# Side-chain variants of a nanobody against an archaeal thioredoxin-like protein

The target was a thioredoxin-like fold domain-containing protein from Archaea.

Target sequence: MKMTTVELYYSDTCLTCHQVRALLMETLPKTVKFKEINTSYPEGKQKASELNIMSVPTVVIDKDVVFVGRVSKDELLKELSLRK

Starting nanobody, numbered sequentially along the chain: EVQLLESGGGLVQPGGSLRLSCAASGFISLSNVLSWVRQAPGKGPEWVSGISGGDGKTYYADSVQGRFTISRDNSKNTLYLQMNSLRAEDTAVYYCARFVIVYDDGRLTFQLLISRGQGTLVTVSS

All structures and effects described here came from computation, and none was measured in the laboratory.

(1) The first swap was Y103W, in the nanobody's CDR3 loop. The tyrosine lay against target G69 and R70 and hydrogen-bonded to R70, while its backbone paired with that of target V68. The change was computed to be neutral, and the starting design remained the parent sequence. Tryptophan kept the backbone bond and the packing on R70 but gave up the other two contacts, which suggested that these were dispensable or that the larger ring made up for them.

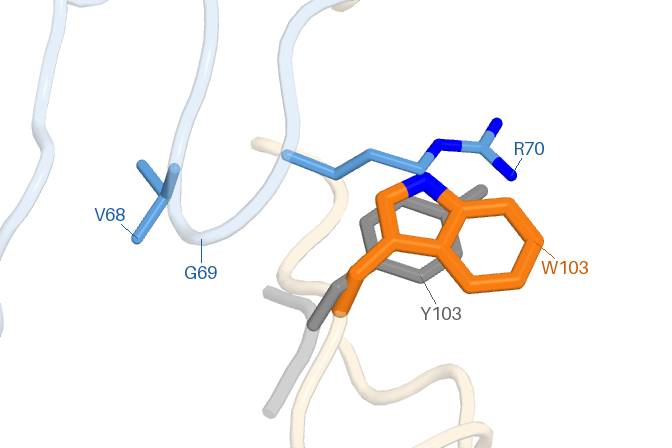
Y103W beside target V68, G69 and R70, with the old side chain in gray, the new one in orange and the target residues in blue. Dashes in these pictures mark polar contacts in a single prediction; the text counts only contacts that most of the models share.

(2) V102L lengthened the neighboring CDR3 side chain, which rested on V68 in a strand of the target. This swap was computed to be unfavorable, and valine was retained. The variant had no reliably predicted binding pose. Since both residues are hydrophobic, shape was the likely issue: a short, β-branched valine suits the extended backbone that pairs with a strand.

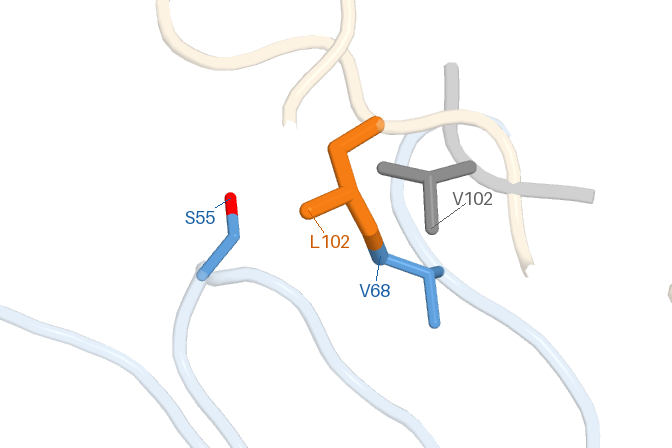
V102L with target S55 and V68.

(3) In CDR1, S29K put a long, positively charged side chain in place of a serine that hydrogen-bonded to E79 on a target helix. The computed effect was unfavorable, and the parent sequence stood. No dependable model of the complex emerged. Lysine can in principle pair with glutamate, but it may have been too long for a site that serine already spanned.

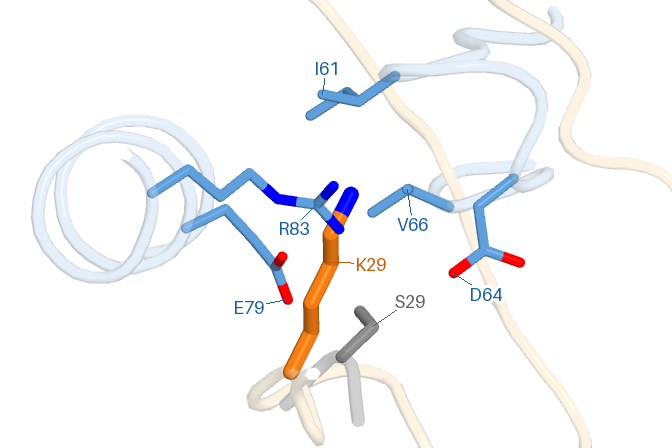
S29K overlaid on the parent's pose, with target I61, D64, V66, E79 and R83.

(4) One variant combined S29K, R98V, Y103F and L112A. In the parent sequence, S29 bonded to target E79, R98 formed a salt bridge with target D64, Y103 engaged target V68 through R70, and L112 grazed target N52. Together the swaps were computed to be unfavorable, and none was kept. The nanobody could not be placed with confidence. Removal of the arginine's charge plausibly contributed, but S29K had been detrimental alone, and the other swaps could not be judged separately.

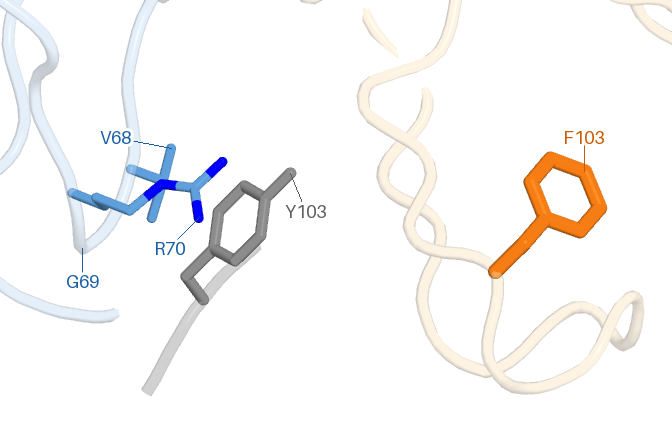
Y103F overlaid on the parent's pose, with target V68, G69 and R70.

(5) F27I exchanged an aromatic CDR1 residue, packed against L82 and R83 of the target helix, for a smaller aliphatic one. The swap was computed to be favorable and entered the parent sequence. Isoleucine held both contacts, and nanobody S31 gained packing against target F67. The smaller side chain may have let the loop settle closer to the target strand.

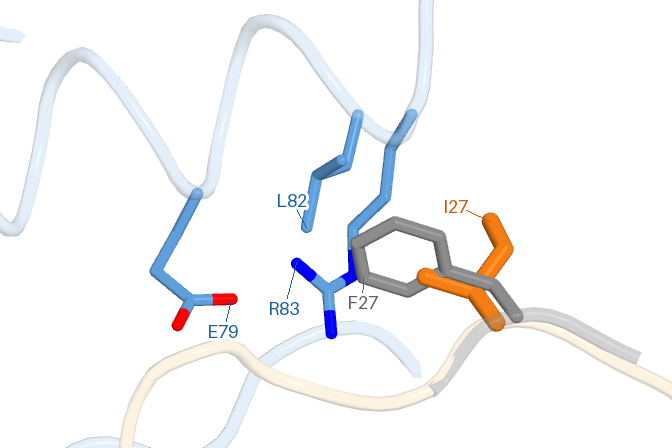
F27I with target E79, L82 and R83.

(6) S29T added a methyl group to the serine that bonded to target E79, while preserving a hydroxyl. It was computed to be strongly unfavorable and was dropped. The predicted pose was too uncertain for contacts to be assigned. A hydroxyl was apparently not enough, perhaps because the branch crowded the site or turned the hydroxyl away from the carboxylate.

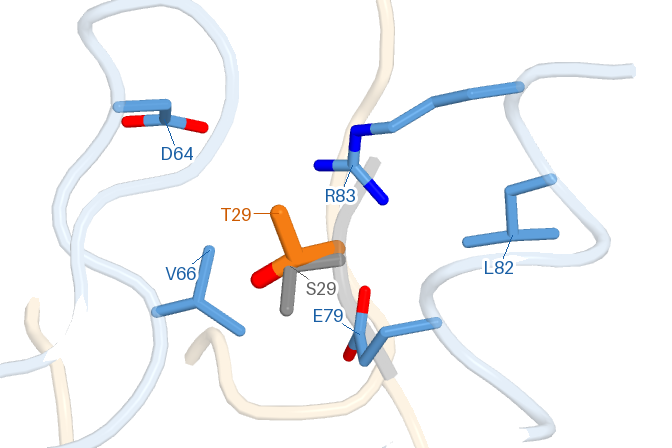
S29T with target D64, V66, E79, L82 and R83.

(7) S29G removed the same side chain altogether, including the hydroxyl that met target E79. The computed result was markedly unfavorable, so serine stayed. Again no trustworthy pose was found. Crowding could hardly explain this case, and loss of the hydrogen bond or greater loop flexibility seemed more likely.

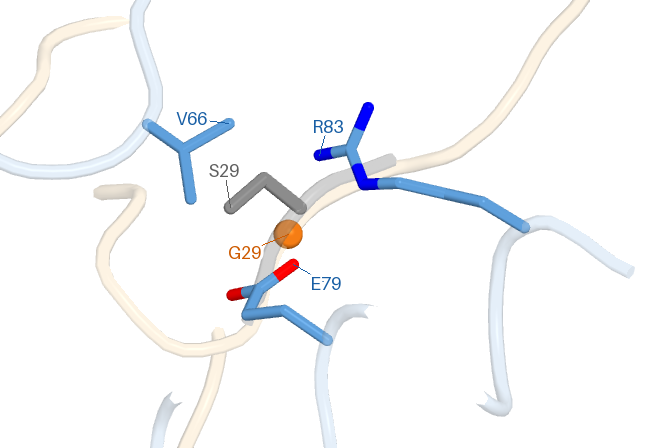
S29G with target V66, E79 and R83.

(8) With S29I, the hydrogen-bonding partner of target E79 became a branched hydrocarbon. This variant was computed to be highly unfavorable and was set aside. It lacked a well-defined binding mode. Taken with lysine, threonine and glycine, the result implied that the position needed both small size and a well-placed hydrogen-bond donor.

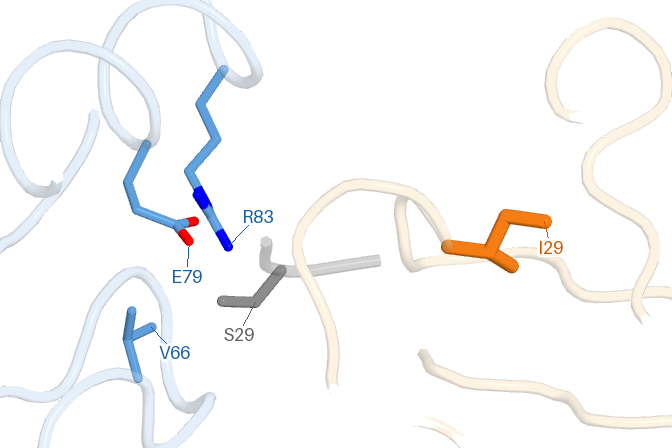
S29I overlaid on the parent's pose, with target V66, E79 and R83.

(9) S31V altered a CDR1 serine that hydrogen-bonded to the backbone of target V66, packed on target V66 and F67, and bonded through its own backbone to target E79. The computation showed essentially no difference, and the parent sequence was left alone. Valine lost the side-chain hydrogen bond, kept the other contacts and also reached target E75. Added packing may have offset the missing polar interaction.

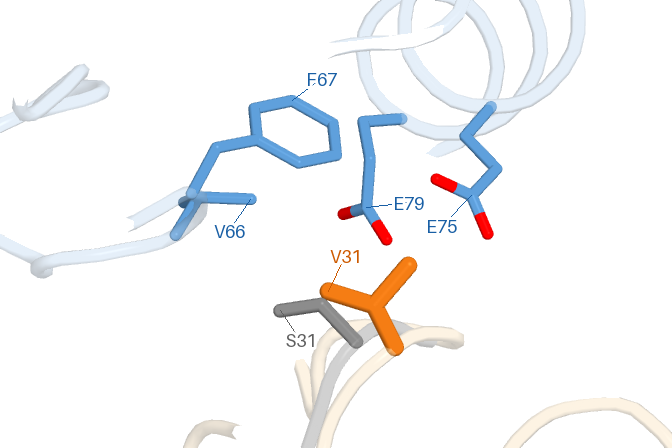
S31V with target V66, F67, E75 and E79.

(10) F110P introduced proline at a CDR3 position that had no persistent contact with the target. The swap was computed to be unfavorable and was not carried forward. Proline made no lasting contact either, yet nanobody S31 lost its packing on target V66 and F67. The effect was presumably indirect, with a constrained CDR3 backbone changing how CDR1 met the target.

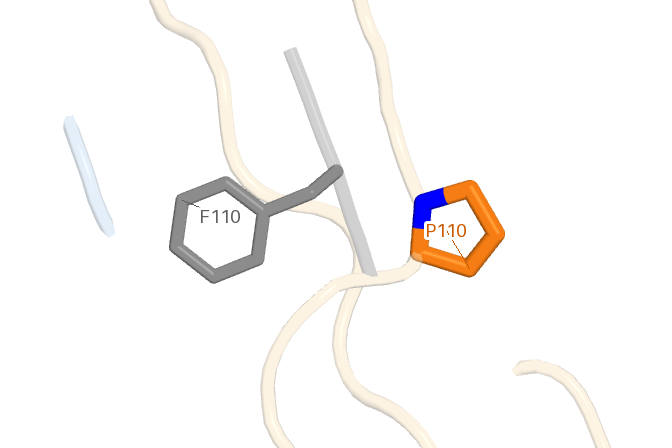
F110P with the parent nanobody overlaid on the variant's pose and no target residue near enough to be drawn.

(11) S31A and I101K were made together. S31 contacted target V66, F67 and E79, whereas I101 in CDR3 only brushed target V68. The pair was computed to be favorable, and this variant became the parent sequence. Alanine retained the packing on F67 and the backbone bond to E79 but lost both interactions with V66, and lysine remained at the fringe of V68. These contacts did not explain the gain, and neither swap could be credited alone.

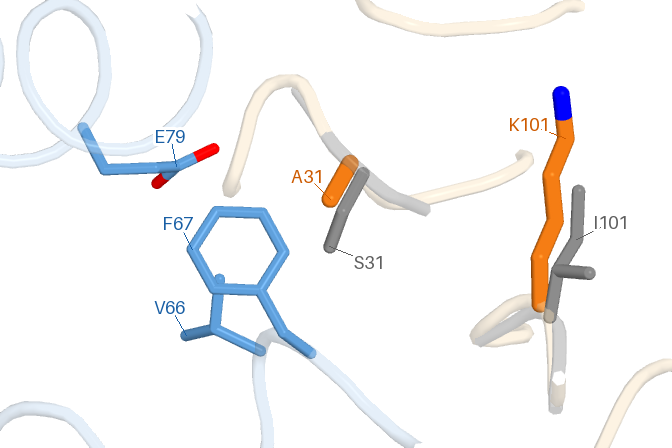
S31A and I101K with target V66, F67 and E79.

(12) L30S placed a small polar residue where a CDR1 leucine had lain across target K78 and L82, its backbone bonded to target E79. Computed to be unfavorable, the swap was discarded. Serine kept the backbone bond and added a side-chain bond to E79, but the helix packing disappeared, as did the backbone bond from nanobody A31 to that glutamate. The new hydrogen bond probably could not repay these losses.

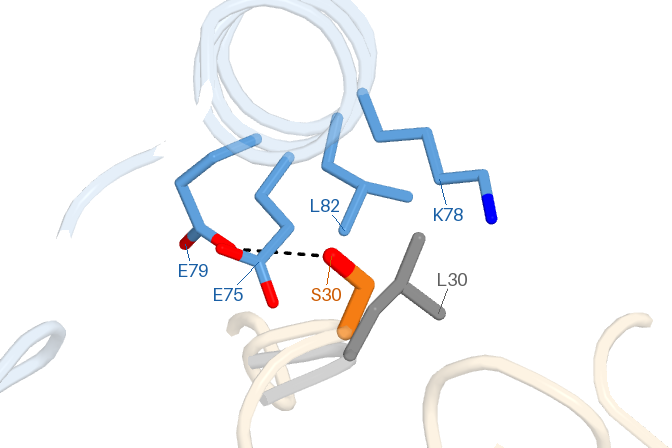
L30S with target E75, K78, E79 and L82.

(13) The next variant carried L30I, A31S, G53V and F110M. L30 packed on target K78 and L82, A31 packed on target F67, and both made backbone bonds to target E79. Neither G53 in CDR2 nor F110 touched the target consistently. The combination was computed to be favorable, and all four swaps passed into the parent sequence. I30 packed on target E75 and K78 and kept its backbone bond. The restored S31 stayed against F67 and regained its bond to the V66 backbone, though it lacked the one to E79. Nanobody I27 lost contact with target L82, and V53 and M110 formed no stable target contacts. CDR1 may have found a better seat along the helix, but no single swap could be held responsible.

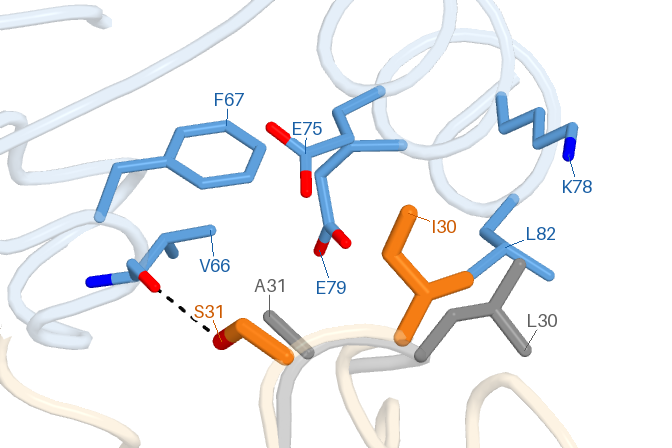
L30I and A31S with target V66, F67, E75, K78, E79 and L82.

(14) I28L, I30E, K101L and G106Q were then combined. I30 packed on target E75 and K78 and made a backbone bond to target E79, while I28, K101 and G106 only skimmed target L82, V68 and R70, respectively. The set was computed to be strongly unfavorable and was not adopted. No reliable pose remained to inspect. A glutamate at position 30 could have sacrificed packing and been repelled by target E75 and E79, although the other swaps may have shared the blame.

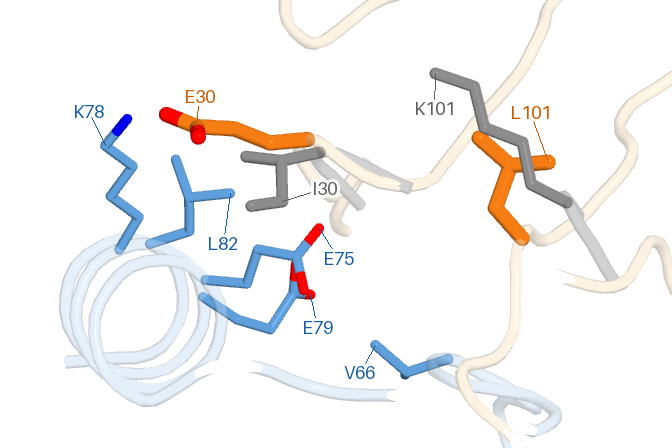
I30E and K101L overlaid on the parent's pose, with target V66, E75, K78, E79 and L82.

(15) I114G removed a CDR3 side chain that made only glancing contact with target D64 and V65. The effect was computed to be strongly favorable, and the swap joined the parent sequence. Glycine had no persistent target contact, but nanobody Q111 gained a hydrogen bond to the backbone of target N52. Meanwhile I30 lost its packing on target K78, and Y103 its hydrogen bond to target R70. Less bulk or a freer backbone may have allowed CDR3 to rearrange, though the contacts alone did not account for so large a gain.

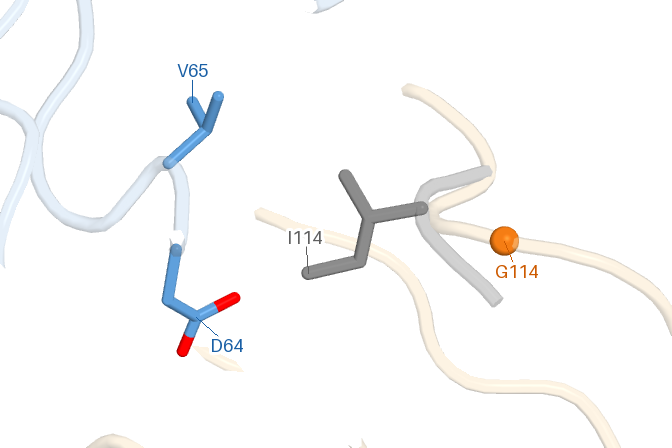
I114G with target D64 and V65.

(16) I27V shortened the side chain resting on target R83, and the accompanying S29D put a carboxylate in place of the hydroxyl bonded to target E79. This pair was computed to be very unfavorable, leaving the parent sequence unchanged. The complex could not be modelled with confidence. Repulsion between aspartate and E79 would fit the earlier sensitivity of position 29, but a contribution from I27V could not be excluded.

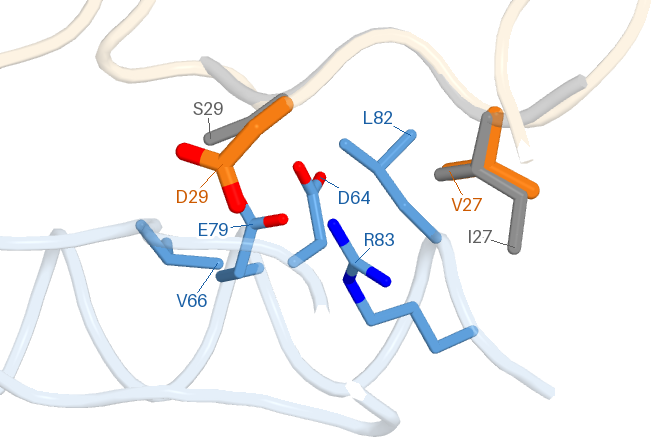
S29D and I27V overlaid on the parent's pose, with target D64, V66, E79, L82 and R83.

The best design overall was variant 15, which differed from the start by F27I, L30I, G53V, I101K, F110M and I114G. It was computed to be far more favorable than the starting nanobody, and its interface was predicted with confidence.

Final sequence: EVQLLESGGGLVQPGGSLRLSCAASGIISISNVLSWVRQAPGKGPEWVSGISVGDGKTYYADSVQGRFTISRDNSKNTLYLQMNSLRAEDTAVYYCARFVKVYDDGRLTMQLLGSRGQGTLVTVSS

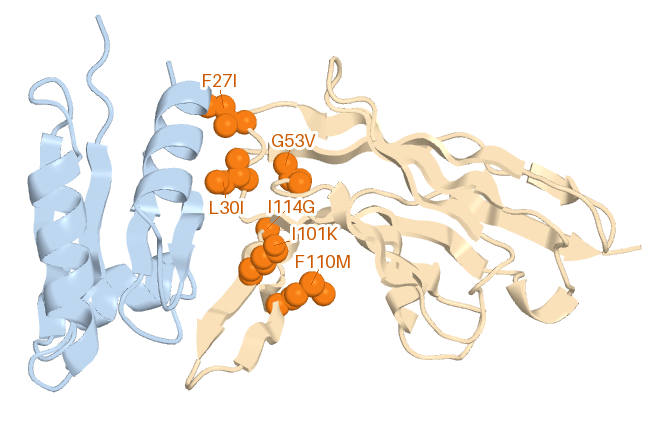
The whole final complex, with the target in pale blue, the nanobody in pale orange and the side chains that differ from the start as orange spheres.

The predictions favored a binder whose CDR1 bridged the target's helix and adjacent strand. Serine at nanobody position 29, hydrogen-bonded to target E79, was the clearest requirement, since every replacement tried was unfavorable. Hydrophobic residues suited the positions around it, with I27 on target R83 and I30 on target F67 and E75, its backbone also bonded to E79. Position 31 was more tolerant. Serine there bonded to the target V66 backbone and packed on F67, but valine was accepted, as was alanine in combination with another swap.

In CDR3, the favored design followed the target strand. R98 supplied a positive charge opposite target D64, although it was never tested alone, and the compact V100 and V102 covered target V68. Position 103 paired its backbone with V68 and laid an aromatic ring on target R70, with tyrosine and tryptophan serving about equally. Glycine was preferred to isoleucine at 114, a change that came with a hydrogen bond from Q111 to the backbone of target N52.

The predictions argued against enlarging or removing the side chain at nanobody position 29, and against serine at 30, leucine at 102 and proline at 110. Acidic residues facing target E75 and E79 also appeared best avoided, though that evidence came only from combined swaps.